# Antibody Fv variants against a DUF2024 family protein

The site on this DUF2024 family protein from Pseudomonadaceae poses a mixed chemical problem. A helix carrying both arginine and glutamate lies among nonpolar side chains, strands and acidic loop residues, so an antibody must accommodate charges of either sign while covering hydrophobic surface.

Target sequence: MEVKIFDTHVRTRDGRYLHFDVLVTEELGARAGEFARRWLAGRGIDEADISQGHCSYCHSEIATAEVAEAIRLHGHYILPLEGC

Starting Fv: VH: QITLKESGPTLVKPTQTLTLTCTFSGFSISTFAMAASWIRQPPGKALEWLASIDWEDDKYYNPSLKSRLTVTKDTSKNQVVLTMTNMDPVDTATYYCARQDYSDSDYWGQGTLVTVSS VL: DIQMTQSPSSLSTSVGDRVTITCRASQDVIKFVAWYQQKPGKAPKLLIYDATNLHSGVASRFSGSGSGTDFTFTISSLQPEDVATYFCQQAYWYPLTFGQGTKLEIK

Backbone model:
Amino acid sequence: MEVKIFDTHVRTRDGRYLHFDVLVTEELGARAGEFARRWLAGRGIDEADISQGHCSYCHSEIATAEVAEAIRLHGHYILPLEGC
Amino acid sequence: QITLKESGPTLVKPTQTLTLTCTFSGFSISTFAMAASWIRQPPGKALEWLASIDWEDDKYYNPSLKSRLTVTKDTSKNQVVLTMTNMDPVDTATYYCARQDYSDSDYWGQGTLVTVSS
Amino acid sequence: DIQMTQSPSSLSTSVGDRVTITCRASQDVIKFVAWYQQKPGKAPKLLIYDATNLHSGVASRFSGSGSGTDFTFTISSLQPEDVATYFCQQAYWYPLTFGQGTKLEIK
């Protein structure tokens, strides 16, 4: 399974910085930003709390088994990198 | 408080072009990972999605109507504009704009009835 | 295109009854289904997103279930103010598509 990696950077109004990847199949690539916002909302960061956000395609990879399973169940996978 | 308001003509003649404007209040159309959509409903019939435009200015159209539709946004006015060419009486419907969250429409305008007749 | 087939098309029942409406997607949409309530002369109102999650401010008598292709919307105890048309919508892939609606009335 090939996945697209969307490099995501978010700064909150209270000064937090988060860096994470959104992994999706090509079919759901247009929704990567929505998946990012949903993940942030689950961590208590709503759209009103976000002062800056960037989510763009970086590159593609072959999914690991963990990533492939998450995509089958949830349509995406979140890889936390910094501030998470 | 987030509100959306559709504006434009309520009566259009066949073959004319319809232009509708959606004005957002309490919410910026440039908000990270959000989109705006246009949806119509003929009297007594199902909802039909027409077009969406996202925070990065990417545009999506209903393929059955794509040749007739253009969606744009003006971030300085916090507005989204739909243009639909070659109107026909079958296009008579209430036209809604909505905020799109997770591809769901969580806030809707009141809608504007557009009647297409001679 | 993903078609959403909703049933029944209309339903008449009593206050306090359990109401069940179903929606079938023509392909796997995982959990990306929304349910809307529309009262006459009003815009639709989002009730449920991602098949099971109540939108903010929505009464707890409303619920949703399902995944894949088969989805169910339930009102546990019908109230007079619930008279409306209810729509499902797949939120998986463009074009976004709606069910044809279920008109709910009270006997």

Nothing here is measured: structures and binding outcomes alike are computational predictions. Antibody residues are marked heavy or light and numbered sequentially along each chain. Each mutant is compared with the baseline, the best design so far.

1. From what the model says, light I30N likely diminishes binding. In CDR-L1, the isoleucine only grazes the target stretch from I71 to G75. The mutant has no reliable pose, so its contacts cannot explain the drop, though a nonpolar side chain may suit this edge better than an amide. The starting design remains the baseline.

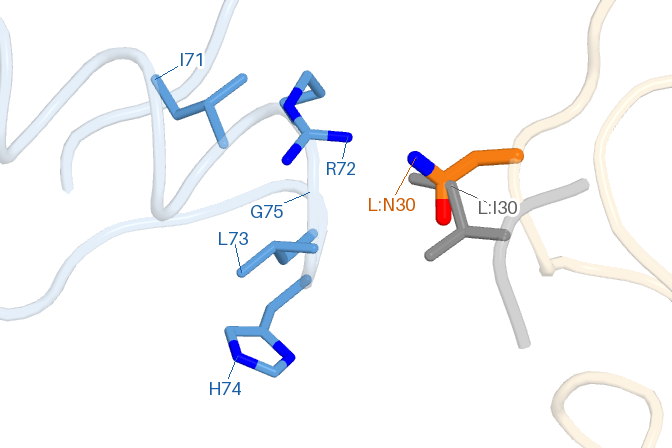
Light I30N beside target I71 to G75, with the old side chain gray, the new one orange and target residues blue. Throughout, dashed lines are the polar contacts of just the one model drawn; the text follows the consensus of the predictions, so the two can differ.

2. There is reason to expect that light Y92L makes binding neither stronger nor weaker. The CDR-L3 tyrosine rests against target E27 and L28, and its backbone hydrogen-bonds to target R31. Leucine gives up the E27 contact but keeps the rest, suggesting that the ring is dispensable. The edit is not kept.

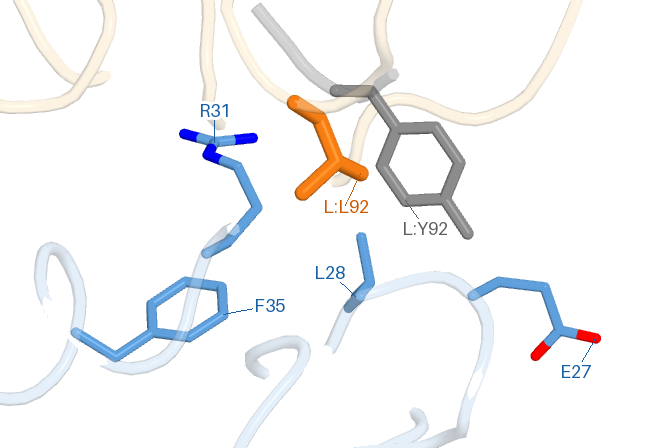
Light Y92L with target E27, L28, R31 and F35.

3. Here light W93S raises predicted binding. The CDR-L3 tryptophan lies against target E27, whereas serine only brushes target E27 and R31. Elsewhere, light Y92 gains a hydrogen bond to target E27, and heavy W55 settles against target G53 and H54. Removing the bulky indole may let both chains seat better. This mutant becomes the baseline.

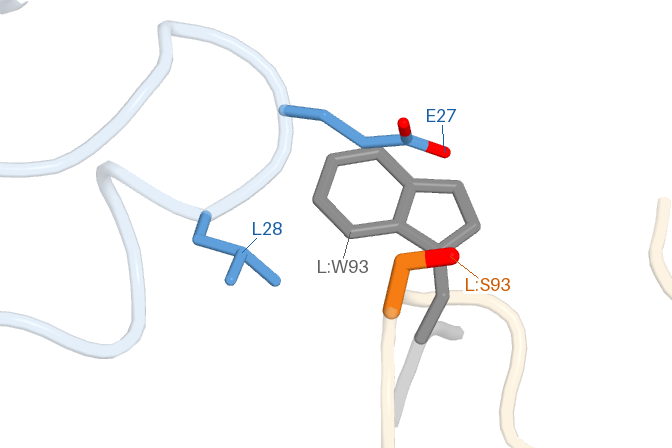
Light W93S with target E27 and L28.

4. Incorporating heavy Y102S is predicted to leave affinity about the same. This CDR-H3 tyrosine leans on E34 and R38 of the target helix and hydrogen-bonds to R38. Serine hardly reaches the helix, and heavy W55 loses its contacts with target G53 and H54. The contacts do not explain why these losses cost so little. Tyrosine stays in the baseline.

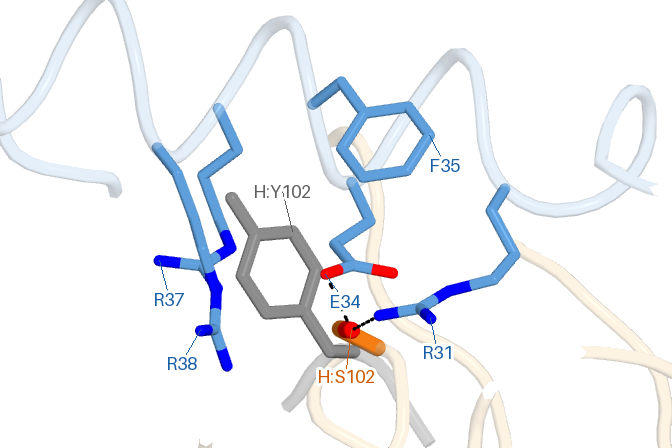
Heavy Y102S with target R31, E34, F35, R37 and R38.

5. From what the model says, heavy F32R likely diminishes binding greatly. The CDR-H1 phenylalanine nestles among target V10, A36, R37, I50, G53, H54 and C55, where helix meets strand. No dependable pose emerges for arginine, whose charge would presumably be costly to bury in this largely nonpolar pocket beside target R37. The edit is dropped.

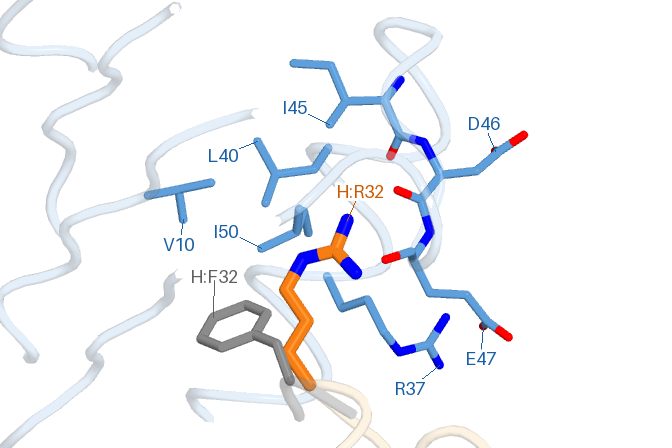
Heavy F32R laid onto the baseline pose, with target V10, R37, L40, E47 and I50.

6. There is reason to expect that heavy F32D makes binding far weaker. The model cannot place this mutant with confidence. Aspartate is much shorter than phenylalanine and strongly hydrated, so it probably cannot replace the ring's packing against target V10, A36 and I50, even with a charge opposite to that of target R37. The baseline holds.

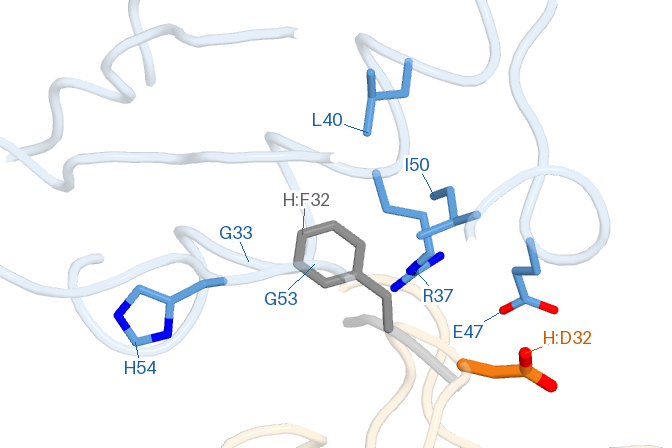
Heavy F32D with target G33, R37, I50, G53 and H54.

7. Here heavy F32Q sharply lowers predicted binding. The ring's contacts in the pocket again give way to an uncertain pose. Because glutamine is neutral, charge alone cannot account for the results at this position, and the likelier common cause is loss of a large hydrophobic side chain. Phenylalanine is retained.

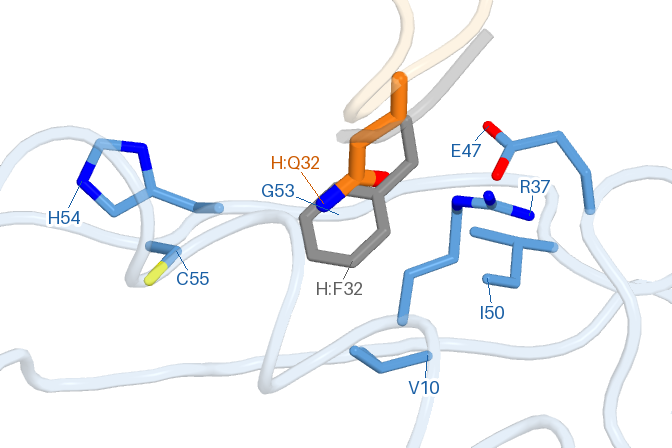
Heavy F32Q with target V10, R37, I50, G53, H54 and C55.

8. Incorporating heavy Q100L is predicted to boost affinity. The CDR-H3 glutamine has only a glancing contact with target E34, and leucine makes no persistent target contact. Light Y92 also loses its hydrogen bond to target E27. These contacts do not explain the gain, which might arise from how leucine supports the loop. The edit joins light W93S in the baseline.

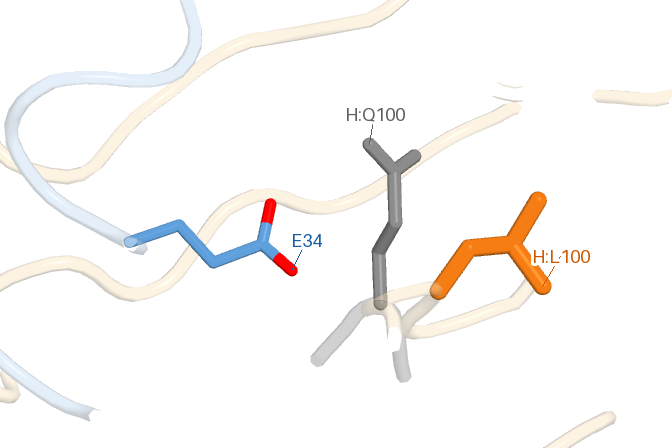
Heavy Q100L with target E34.

9. From what the model says, heavy Y102D likely diminishes binding. In the current baseline, tyrosine lies against target R38, with backbone hydrogen bonds to target E34 and R38. Aspartate has only a backbone hydrogen bond to target R31, and heavy W55 shifts from target G53 and H54 to G33. Since the small serine is tolerated in mutant 4, the penalty plausibly comes from placing a carboxylate near target E34. The edit is set aside.

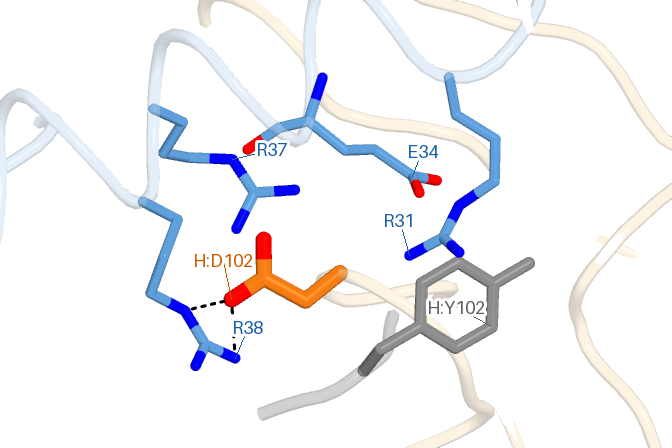
Heavy Y102D with target R31, E34, R37 and R38.

10. There is reason to expect that light F32I makes binding weaker. This CDR-L1 ring spans target R31, F35, H74 and G75, while isoleucine meets target L28 instead. Light I30 picks up target L73, but heavy W55 leaves target G53 and H54, and light Y94 leaves target A30. A flat ring may set the docking angle in a way that a branched side chain cannot. The baseline is unchanged.

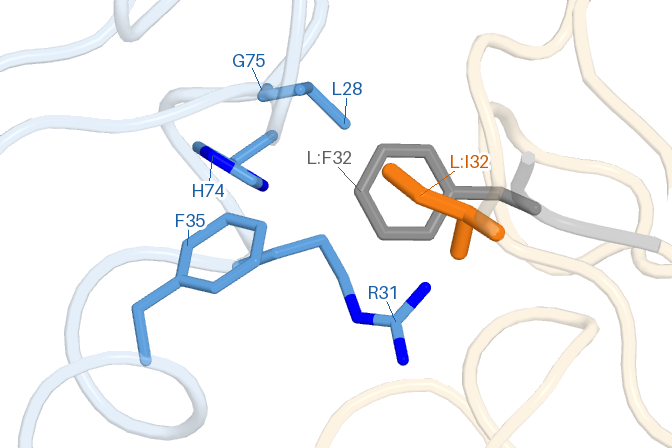
Light F32I with target L28, R31, F35, H74 and G75.

11. Here heavy Y102L raises predicted binding. Leucine preserves the backbone hydrogen bonds to target E34 and R38 and extends the packing from target R38 to R31, E34 and F35. Heavy D104 now forms salt bridges with target R37 and R38 and lies against the latter, although light F32 loses target R31. Leucine seems to fit the nonpolar parts of these helix side chains better than tyrosine, serine or aspartate. The edit is carried forward.

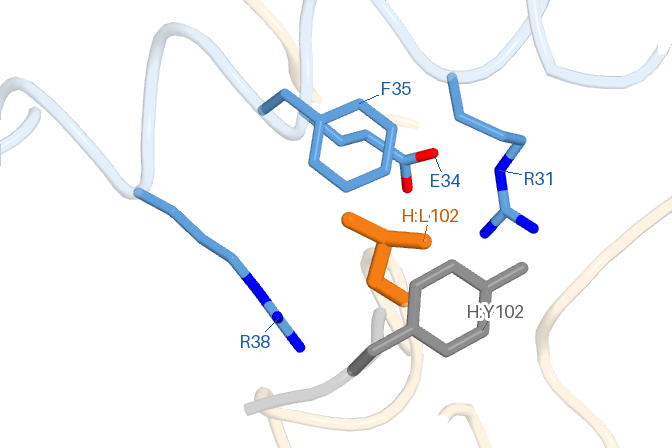
Heavy Y102L with target R31, E34, F35 and R38.

12. Incorporating heavy L102P is predicted to reduce affinity severely. Of leucine's contacts, proline retains only the packing against target E34, and the backbone hydrogen bonds disappear. Heavy D104 lets go of target R38, and light Q27 loses its hydrogen bond to target E27. Proline lacks an amide hydrogen and restricts the backbone, which probably disrupts the fit of CDR-H3 along the helix. Leucine stays.

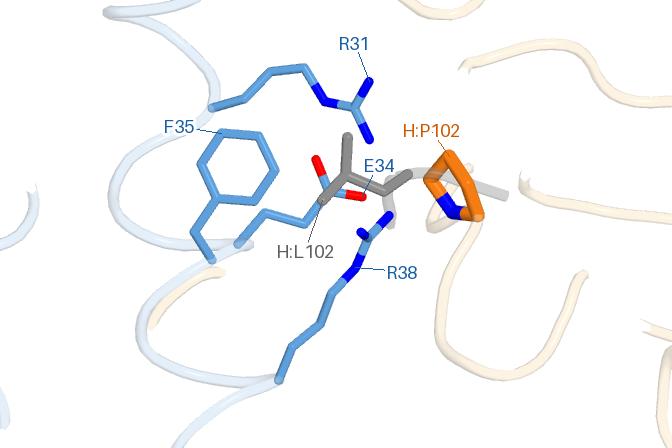
Heavy L102P with target R31, E34, F35 and R38.

13. From what the model says, heavy T31H likely has little effect on binding. The CDR-H1 threonine touches target E47. Histidine keeps that contact, hydrogen-bonds to the same residue's backbone and reaches target I50. The added contacts bring no evident benefit, perhaps because the imidazole must shed water to make them. The baseline keeps threonine.

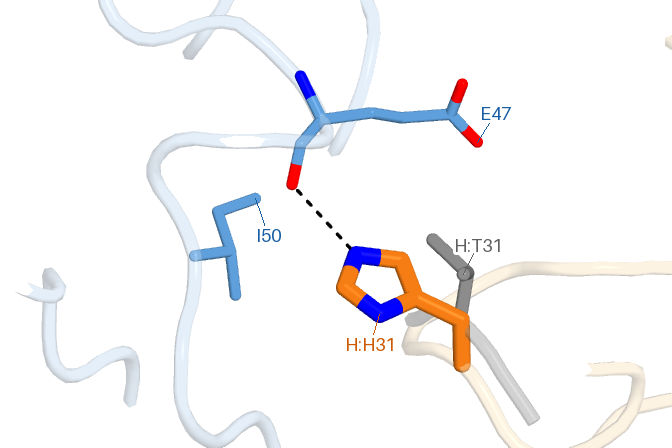
Heavy T31H with target E47 and I50.

14. There is reason to expect that heavy D101N makes binding much weaker. The CDR-H3 aspartate sits against target R37 and forms a salt bridge with it, despite the like charge of target E34 nearby. Asparagine offers that arginine only a hydrogen bond, and heavy D104 loses its salt bridges to target R37 and R38. As the side chains are similar in size, the charge appears to be worth far more than any repulsion it causes. The edit is dropped.

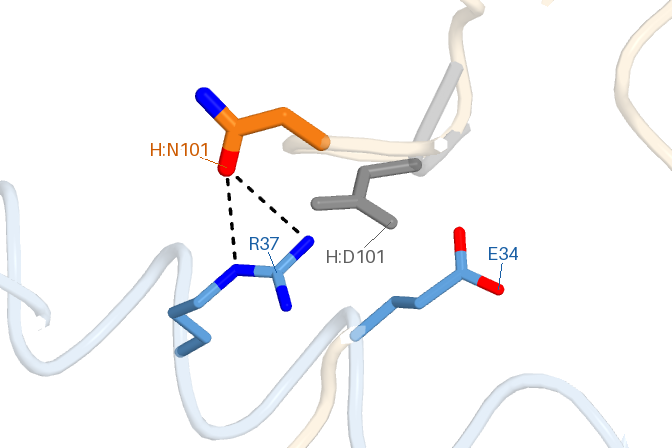
Heavy D101N with target E34 and R37.

15. Here light K31I lowers predicted binding. The CDR-L1 lysine skims target H74, and isoleucine is just as marginal against target L73, so local contacts explain little. Farther away, heavy D101 moves off target E34, while heavy D104 loses its salt bridge to target R37 and its packing against target R38. The cost may therefore be indirect. Lysine is retained.

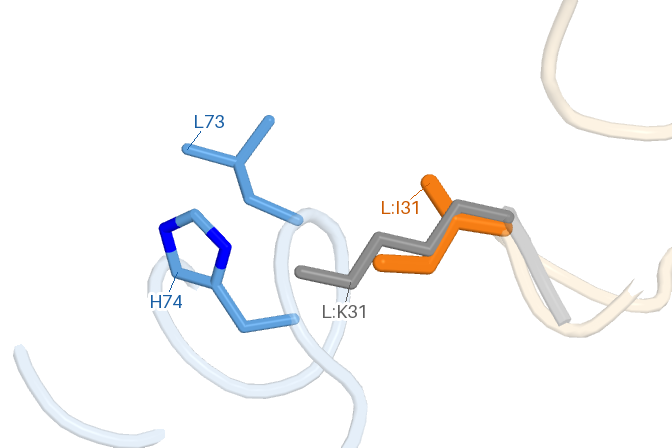
Light K31I with target L73 and H74.

The best design overall is mutant 11, which carries light W93S and heavy Q100L/Y102L. It is predicted to bind far better than the starting Fv, and its interface is modelled with confidence.

Final Fv: VH: QITLKESGPTLVKPTQTLTLTCTFSGFSISTFAMAASWIRQPPGKALEWLASIDWEDDKYYNPSLKSRLTVTKDTSKNQVVLTMTNMDPVDTATYYCARLDLSDSDYWGQGTLVTVSS VL: DIQMTQSPSSLSTSVGDRVTITCRASQDVIKFVAWYQQKPGKAPKLLIYDATNLHSGVASRFSGSGSGTDFTFTISSLQPEDVATYFCQQAYSYPLTFGQGTKLEIK

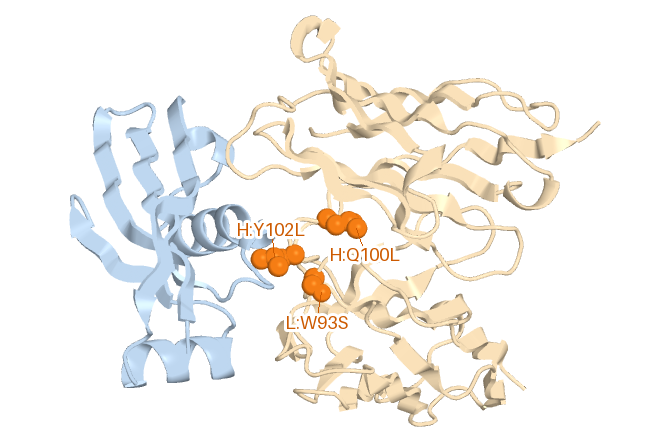
The final complex, with the target pale blue, the Fv pale orange, and the side chains of light W93S and heavy Q100L/Y102L as orange spheres.

For this target, the predictions favor hydrophobic anchors combined with acidic partners for the helix arginines. Heavy F32 fills the pocket around target V10, A36 and I50, while light F32 lays its ring against target F35, H74 and G75. Heavy D101 supplies a negative charge for target R37. Heavy D104 and light D50 add modelled salt bridges to target R38, though neither is tested by an edit. Along the helix, leucine is the preferred side chain among those tried at heavy 102, combining nonpolar packing with backbone hydrogen bonds.

The predictions also favor a small serine at light 93 and leucine at heavy 100, apparently for indirect reasons, and allow some latitude at light 92 and heavy 31. They argue against charged or polar replacements at heavy 32, neutralizing heavy D101, and proline or aspartate at heavy 102. In CDR-L1, they prefer the original light I30, K31 and F32 to each replacement tried.